# Reading the side chains of a minibinder against a STAS domain

The binder covers a mostly helical surface of a putative NTP binding protein from Methylophaga, which contains a STAS domain. Leucines, alanines and a loop phenylalanine make much of this surface nonpolar, with polar and charged residues alongside. The 93-residue minibinder meets it with helices 1, 4 and 5.

Target sequence: MTVSLDDATQRLIVSDVLTFETVAQNLAQSEPLIAELTTINVDLENVEHSDSAGLALLIQWLRMAKQQDKAIYFSNLPTQMQAMAKASGLETLLPQESL

Starting binder: SDEAEAELLLNQFAINLKEKNPPKERLEKFADKLEKLVDEGKFEEAIEVLLEEAKEYSKEMARIVREARRISKLDKSIFKYAIELIKEMAENQ

This is the structural model for those sequences.
């Protein structure tokens, strides 16, 4: 489980699973990486599984970006996360970009 | 930080609450009740209101709120975004 910065693309690569047990670590790993970015591009292609904790994590990253006056975009949301975002009425809050 | 983690947990609570599909008015009234308590500085009462609501839905939701309570200093900051999120989700129904 990891969040890392891809130097070539300057994207945050999110991997593995996003659940109640893992998202606090993902948040902690992302904080110093986000601090170094002026635009935050979150790539979720490698996320294998997520529950509502994963969606909560994306909302937290949105809040952090707003507080730091930075733009944030999400790419490759897993189908499960997209369905949860739509069901929760949060789809329009998540700026999305296709690769 | 513990406060960022508590904020994350309360965001998760809010999302789980919406997934239980309560009526729009229930979400709005719940958010207003929390906001009033938080604005009055009644943070212990606000977290207990969250916990009682969580217990009515599931053990998992109650666990989320209990963990947030355990790790947080209970100040205004941990409630603010969850309240806003609940209001946003109610508006987008």
């Amino acid at each position: 489980m990891t969040v890392s910065l891809d130097d070539a693309t300057q994207r945050l690569i999110v991997s593995d699973v996003l659940t109640f047990e893992t998202v606090a670590q993902n948040l902690a790993q992302s904080e110093p990486l986000i601090a170094e970015l002026t635009t935050i591009n979150v790539d979720l292609e490698n996320v294998e599984h997520s529950d509502s904790a994963g969606l909560a994590l994306l909302i937290q990253w949105l809040r952090m970006a707003k507080q730091q006056d930075k733009a944030i975009y999400f790419s490759n949301l897993p189908t499960q996360m997209q369905a949860m975002a739509k069901a929760s009425g949060l789809e329009t809050l998540l700026p999305q970009e296709s690769l | 930080s513990d406060e960022a983690e508590a904020e994350l947990l309360l965001n998760q609570f809010a999302i789980n609450l919406k997934e239980k599909n309560p009526p729009k008015e229930r979400l709005e009234k719940f958010a207003d009740k929390l906001e009033k308590l938080v604005d009055e500085g009644k943070f212990e009462e606000a977290i207990e209101v969250l916990l009682e609501e969580a217990k009515e839905y599931s053990k998992e939701m109650a666990r989320i709120v209990r963990e947030a309570r355990r790790i947080s200093k209970l100040d205004k900051s941990i409630f603010k975004y969850a309240i806003e999120l609940i209001k946003e989700m109610a508006e987008n129904q």

All structures and binding changes here are computed, not measured. Each mutant is made from the running best and compared with it. Residues belong to the binder unless labelled as the target's.

## Helix 5 and the contacts of helices 1 and 4

Q: Do R63N in helix 4 and E88W in helix 5 reduce binding to the target?

A: No, predicted binding holds, and the starting design stays. N63 gives up the arginine's salt bridge to target E21 and its contact with target F20. W88 still touches target L93 and adds a hydrogen bond to the backbone of target G89, so a loss and a gain may cancel.

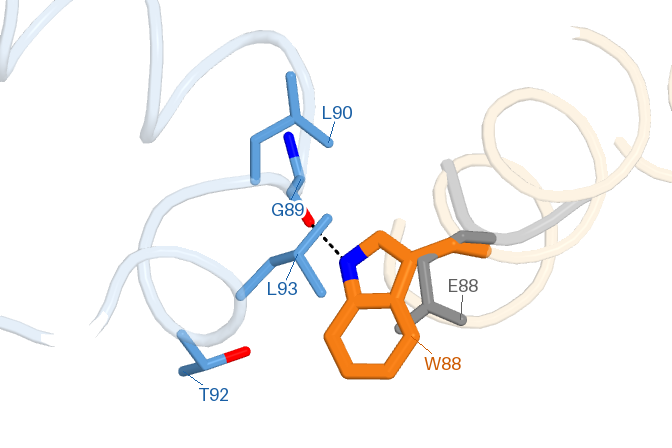
E88W near target G89, L90, T92 and L93, with the old side chain gray, the new one orange and target residues blue. In every panel, a dashed line is a polar contact in that particular model; the text counts only contacts that most of the models share.

Q: Does E88Y hurt the binder's binding?

A: No, it is predicted to help, and this mutant becomes the running best. Where glutamate meets only target L93, tyrosine lies against target L90 and L93 and hydrogen bonds to target T92. A ring with a polar tip probably suits these leucines better than a charge does.

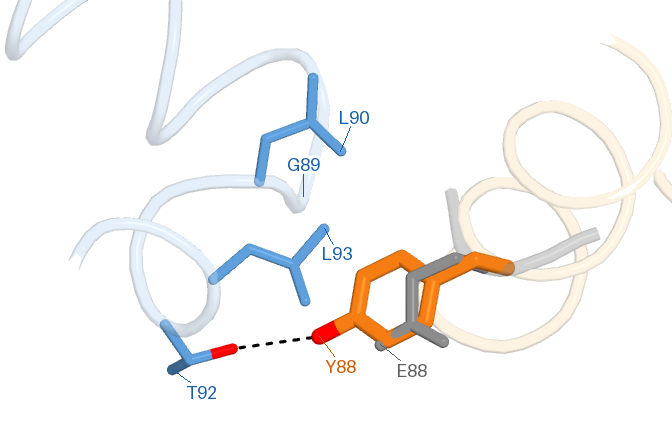
E88Y beside target G89, L90, T92 and L93.

Q: Do I15T in helix 1 and E67N in helix 4 leave binding intact?

A: No, they impair modelled binding, and the binder sits differently. I15 nestles among target L55, A56 and L90, and E67 rests on target F20, but neither new residue keeps a lasting contact. Threonine may be too small and polar for that patch, though either replacement could be responsible.

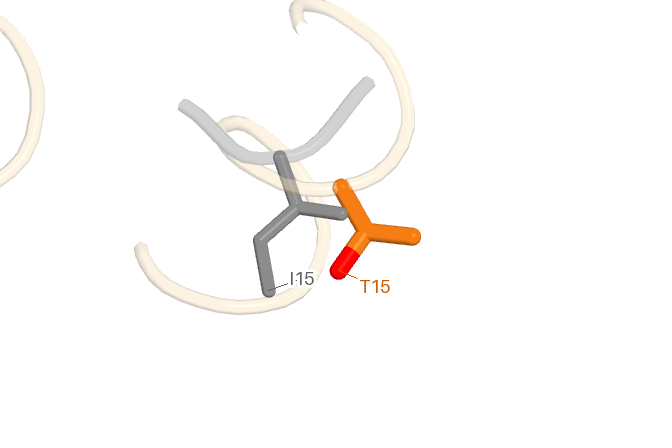
I15T, with the old binder laid onto the new pose and no target residue near enough to draw.

Q: Do E7K in helix 1 and E67D reduce binding?

A: Yes, predicted binding falls sharply. E7 hydrogen bonds to target Q60 and pairs with target R63, whereas lysine only grazes that glutamine and may be repelled by the arginine. The shorter D67 also hardly reaches target F20.

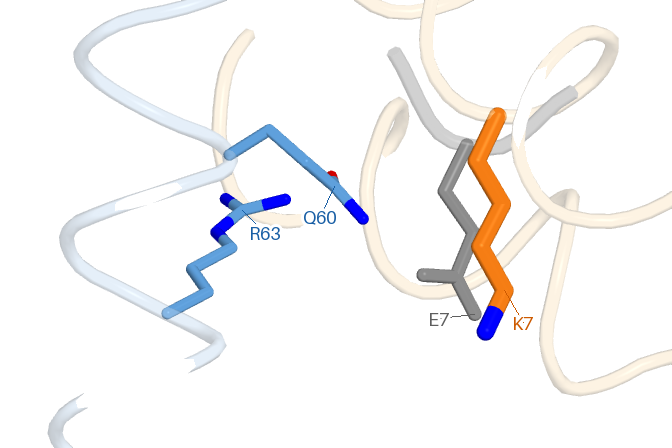
E7K with target Q60 and R63.

Q: Do E5D and I15L, both in helix 1, hurt binding?

A: Yes, they hurt computed binding badly. In the running best, E5 touches target A24 and I15 meets its nonpolar patch. The mutant cannot be placed reliably on the target, so there are no new contacts to explain the loss.

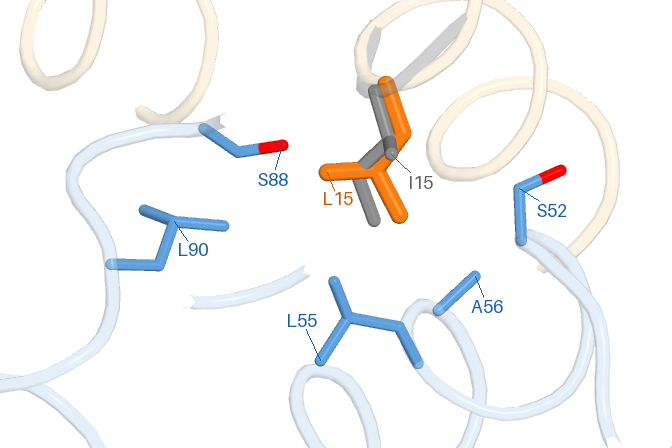
I15L among target S52, L55, A56, S88 and L90.

Q: Do E60R in helix 4 and Y88I leave binding intact?

A: Yes, and they improve it in the prediction, so both enter the running best. R60 brushes target F20, where glutamate has no steady partner, and I88 keeps only target L93. Elsewhere, N11 gains contacts with target A56, I59 and R63, while E7 loses its salt bridge. The benefit may come from this resettling and cannot be assigned to one replacement.

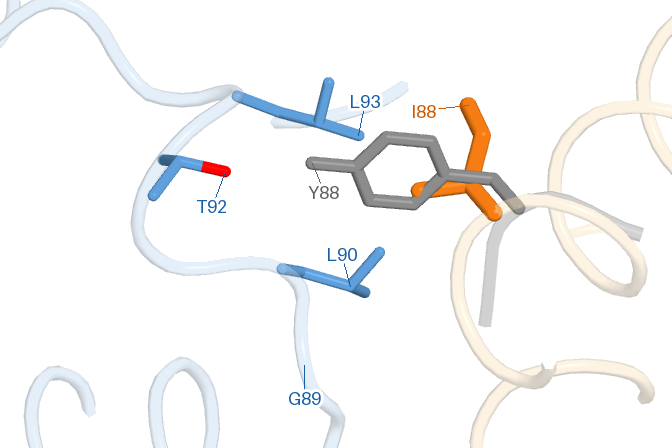
Y88I beside target G89, L90, T92 and L93.

## Around the target's central helix and leucine patch

Q: Do S1R at the N terminus and M89N in helix 5 reduce binding?

A: Yes, they greatly reduce predicted binding. M89 lies against target S88 and L90, and the shorter, polar asparagine holds neither, plausibly uncovering nonpolar surface. Position 1 also loses its backbone hydrogen bond to target E31, and N11 leaves target A56 and I59.

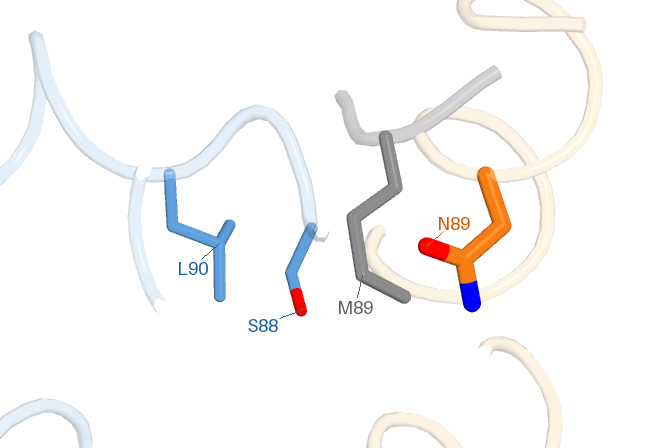
M89N with target S88 and L90.

Q: Does K18R in helix 1 hurt binding?

A: No, modelled binding is essentially unchanged, and lysine stays. Both side chains hydrogen bond to the backbone of target A87 and touch target S88, so either long, positive donor seems to serve.

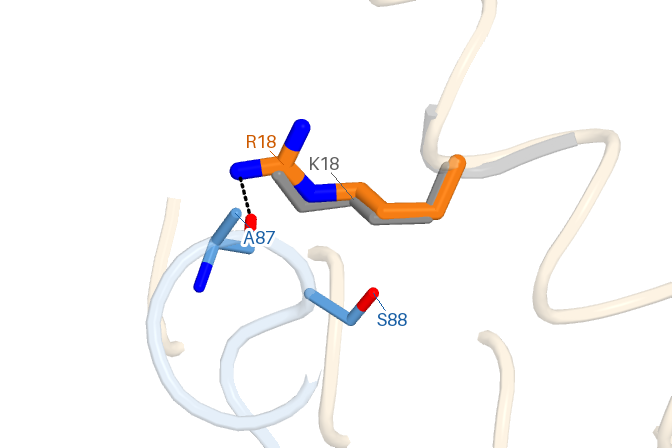
K18R next to target A87 and S88.

Q: Do S1N and the helix 1 replacement N11V leave binding intact?

A: No, they severely impair computed binding. Valine still touches target A56 and I59 but cannot make asparagine's hydrogen bonds to target Q60, R63 and the A56 backbone. Position 1 again lets go of target E31, so the cause may be shared.

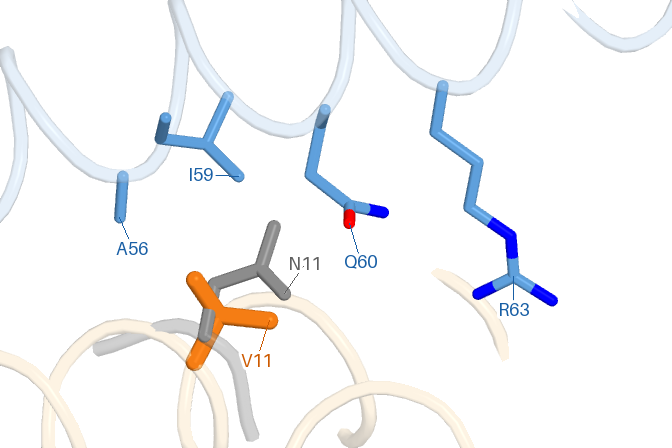
N11V among target A56, I59, Q60 and R63.

Q: Do E7S and N11E reduce binding?

A: Yes, predicted binding drops. The short S7 loses the hydrogen bond to target Q60. E11 forms a salt bridge with target R63 but abandons target A56, I59 and Q60, suggesting that the charge pair does not repay the lost fit.

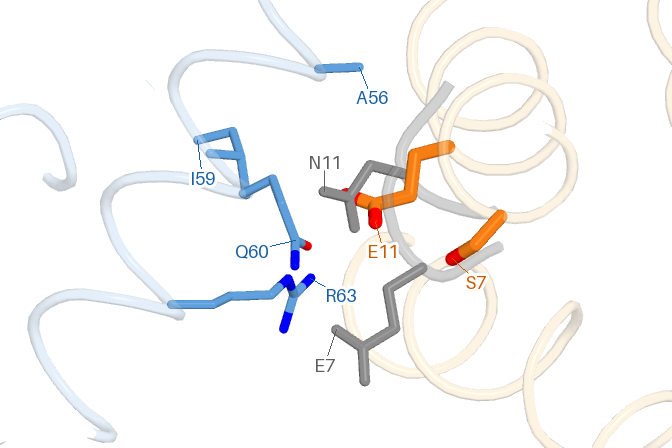
N11E and E7S with target A56, I59, Q60 and R63.

Q: Do E7R and I88R hurt binding?

A: Yes, the predicted harm is large, and no dependable bound arrangement emerges. E7 bonds to target Q60 and I88 touches target L93 in the running best. Positive charges near target R63 and the target's leucines could both be unfavorable, although no new contacts confirm this.

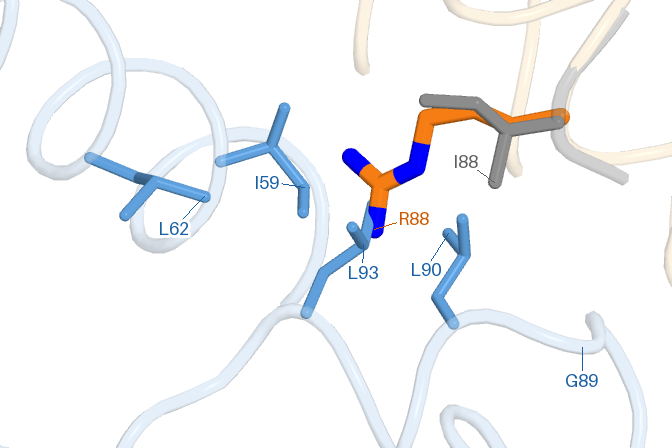
I88R laid onto the earlier design's pose, near target I59, L62, G89, L90 and L93.

Q: Do L85I and I88V, both in helix 5, leave binding intact?

A: No, modelled binding is much weaker. I85 keeps leucine's contacts with target I59 and L90, and V88 touches target L90 as well as L93, so local contacts do not explain it. N11 loses its hold on target A56 and I59, which suggests an indirect effect on helix 1.

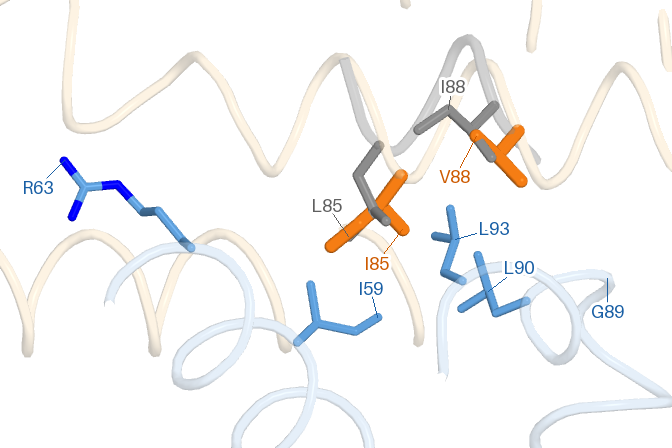
L85I and I88V beside target I59, R63, G89, L90 and L93.

Q: Do N16L in helix 1 and Y81Q in helix 5 reduce binding?

A: No, computed binding holds, though neither is kept. L16 trades a hydrogen bond to target S52 for packing against it. Q81 loses tyrosine's bond to target Q67 but stays on target R63 and reaches target I59. Those lost hydrogen bonds appear replaceable.

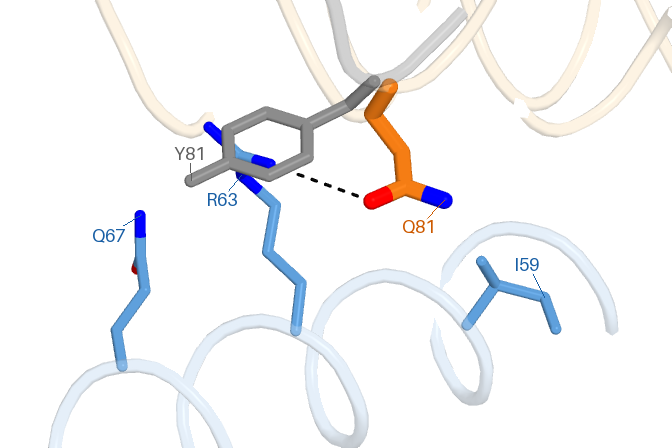
Y81Q with target I59, R63 and Q67.

Q: Do I15V and L85F hurt binding?

A: Yes, predicted binding suffers greatly. The smaller V15 keeps target L55 and picks up target S52 but loses target A56 and L90. F85 retains leucine's partners, while M89 comes away from target S88 and L90. Underfilling at position 15 and crowding at 85 are both plausible.

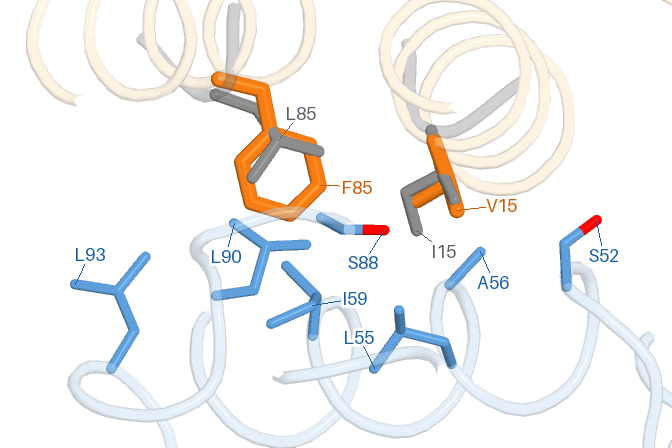
I15V and L85F among target S52, L55, A56, I59 and L90.

## Along helix 1 and across to helix 5

Q: Do N11I and its neighbor Q12N leave binding intact?

A: Yes, modelled binding is essentially untouched, and the running best stands. I11 loses asparagine's hydrogen bonds but lies against target A56, I59 and Q60. N12 keeps glutamine's contacts with target A53 and A56 and adds a hydrogen bond to target S52. Position 11 can apparently do without polar bonds in this combination.

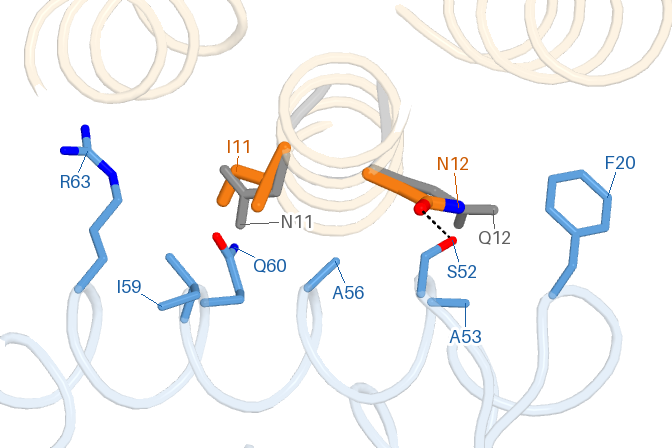
N11I and Q12N near target S52, A53, A56, I59 and Q60.

Q: Do E5L in helix 1 and V38A in helix 2 reduce binding?

A: No, they increase predicted binding, and both join the running best. L5 keeps glutamate's contact with target A24 and also reaches target L27, a natural partner for a nonpolar side chain. L9 regains target F20, and Q12 bonds to target S52. Position 38 makes no lasting target contact in either form, so E5L is the likelier cause, though it is not tested alone.

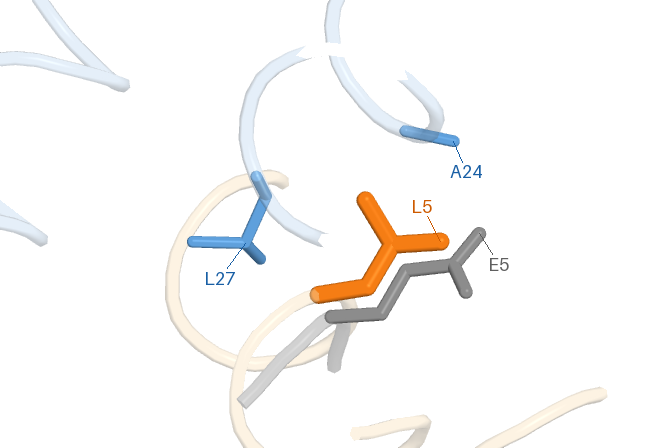
E5L beside target A24 and L27.

Q: Does I15S hurt binding?

A: Yes, computed binding falls steeply, and the binder's placement becomes uncertain. This lone replacement isolates position 15. Small, polar serine presumably cannot cover target L55, A56 and L90 as isoleucine does.

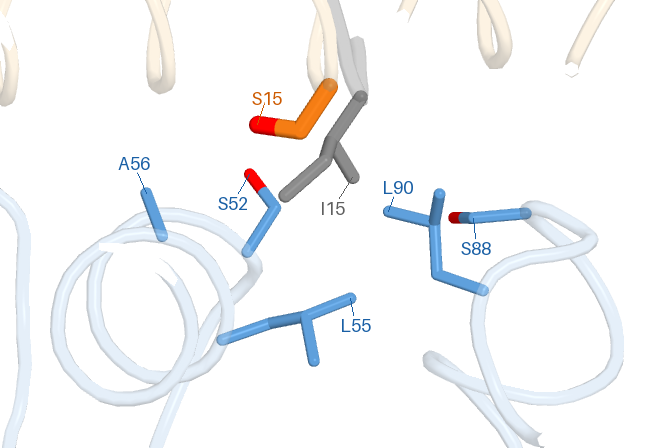
I15S with target S52, L55, A56, S88 and L90.

Q: Does L85V leave binding intact?

A: Yes, predicted binding is about the same, and leucine stays. L85 rests on target L90, while valine only skims target I59, R63 and L90. Close packing here seems dispensable in this design.

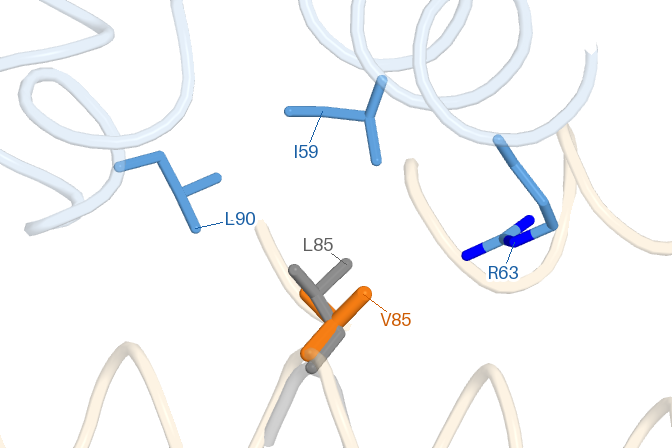
L85V near target I59, R63 and L90.

## The whole interface

The best design overall carries E5L, V38A, E60R and E88I, and is predicted to bind far better than the start. In its confidently modelled interface, R60 forms a salt bridge with target D51.

Final binder: SDEALAELLLNQFAINLKEKNPPKERLEKFADKLEKLADEGKFEEAIEVLLEEAKEYSKRMARIVREARRISKLDKSIFKYAIELIKIMAENQ

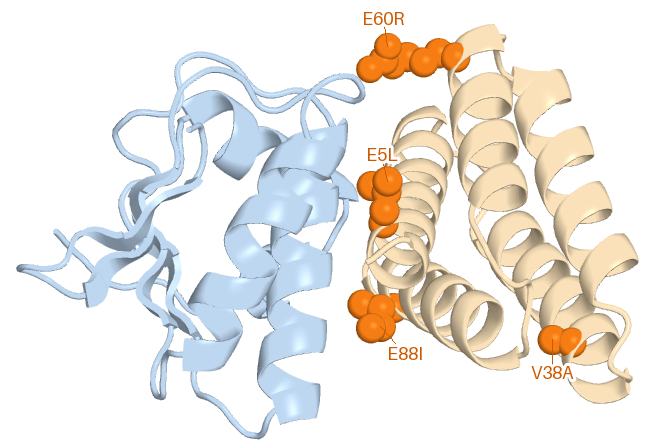
The final complex, with the target pale blue, the binder pale orange and side chains that differ from the start as orange spheres.

The predictions favor a nonpolar face on helix 1: L5 and L8 by target L27, L9 on target F20, and I15 against target L55, A56 and L90. Every mutant that replaces I15 fares worse, even with leucine or valine, though only serine is tested alone. On helix 5, they favor M89 and an uncharged residue such as isoleucine or tyrosine at 88. Nonpolar character is no guarantee, as L85I with I88V shows.

Around this core, the favored design sets E7 and N11 by target Q60 and R63, and helix 4 arginines by target D51 and E21. Positions 16, 18 and 81 accept the alternatives tried, as do 11 and 12 with isoleucine and asparagine together. The clearest thing to avoid is a small polar residue at 15. Paired replacements also argue, less directly, against positive charge at 7 or 88, valine or glutamate at 11, asparagine at 89, shortening E67 and replacing S1.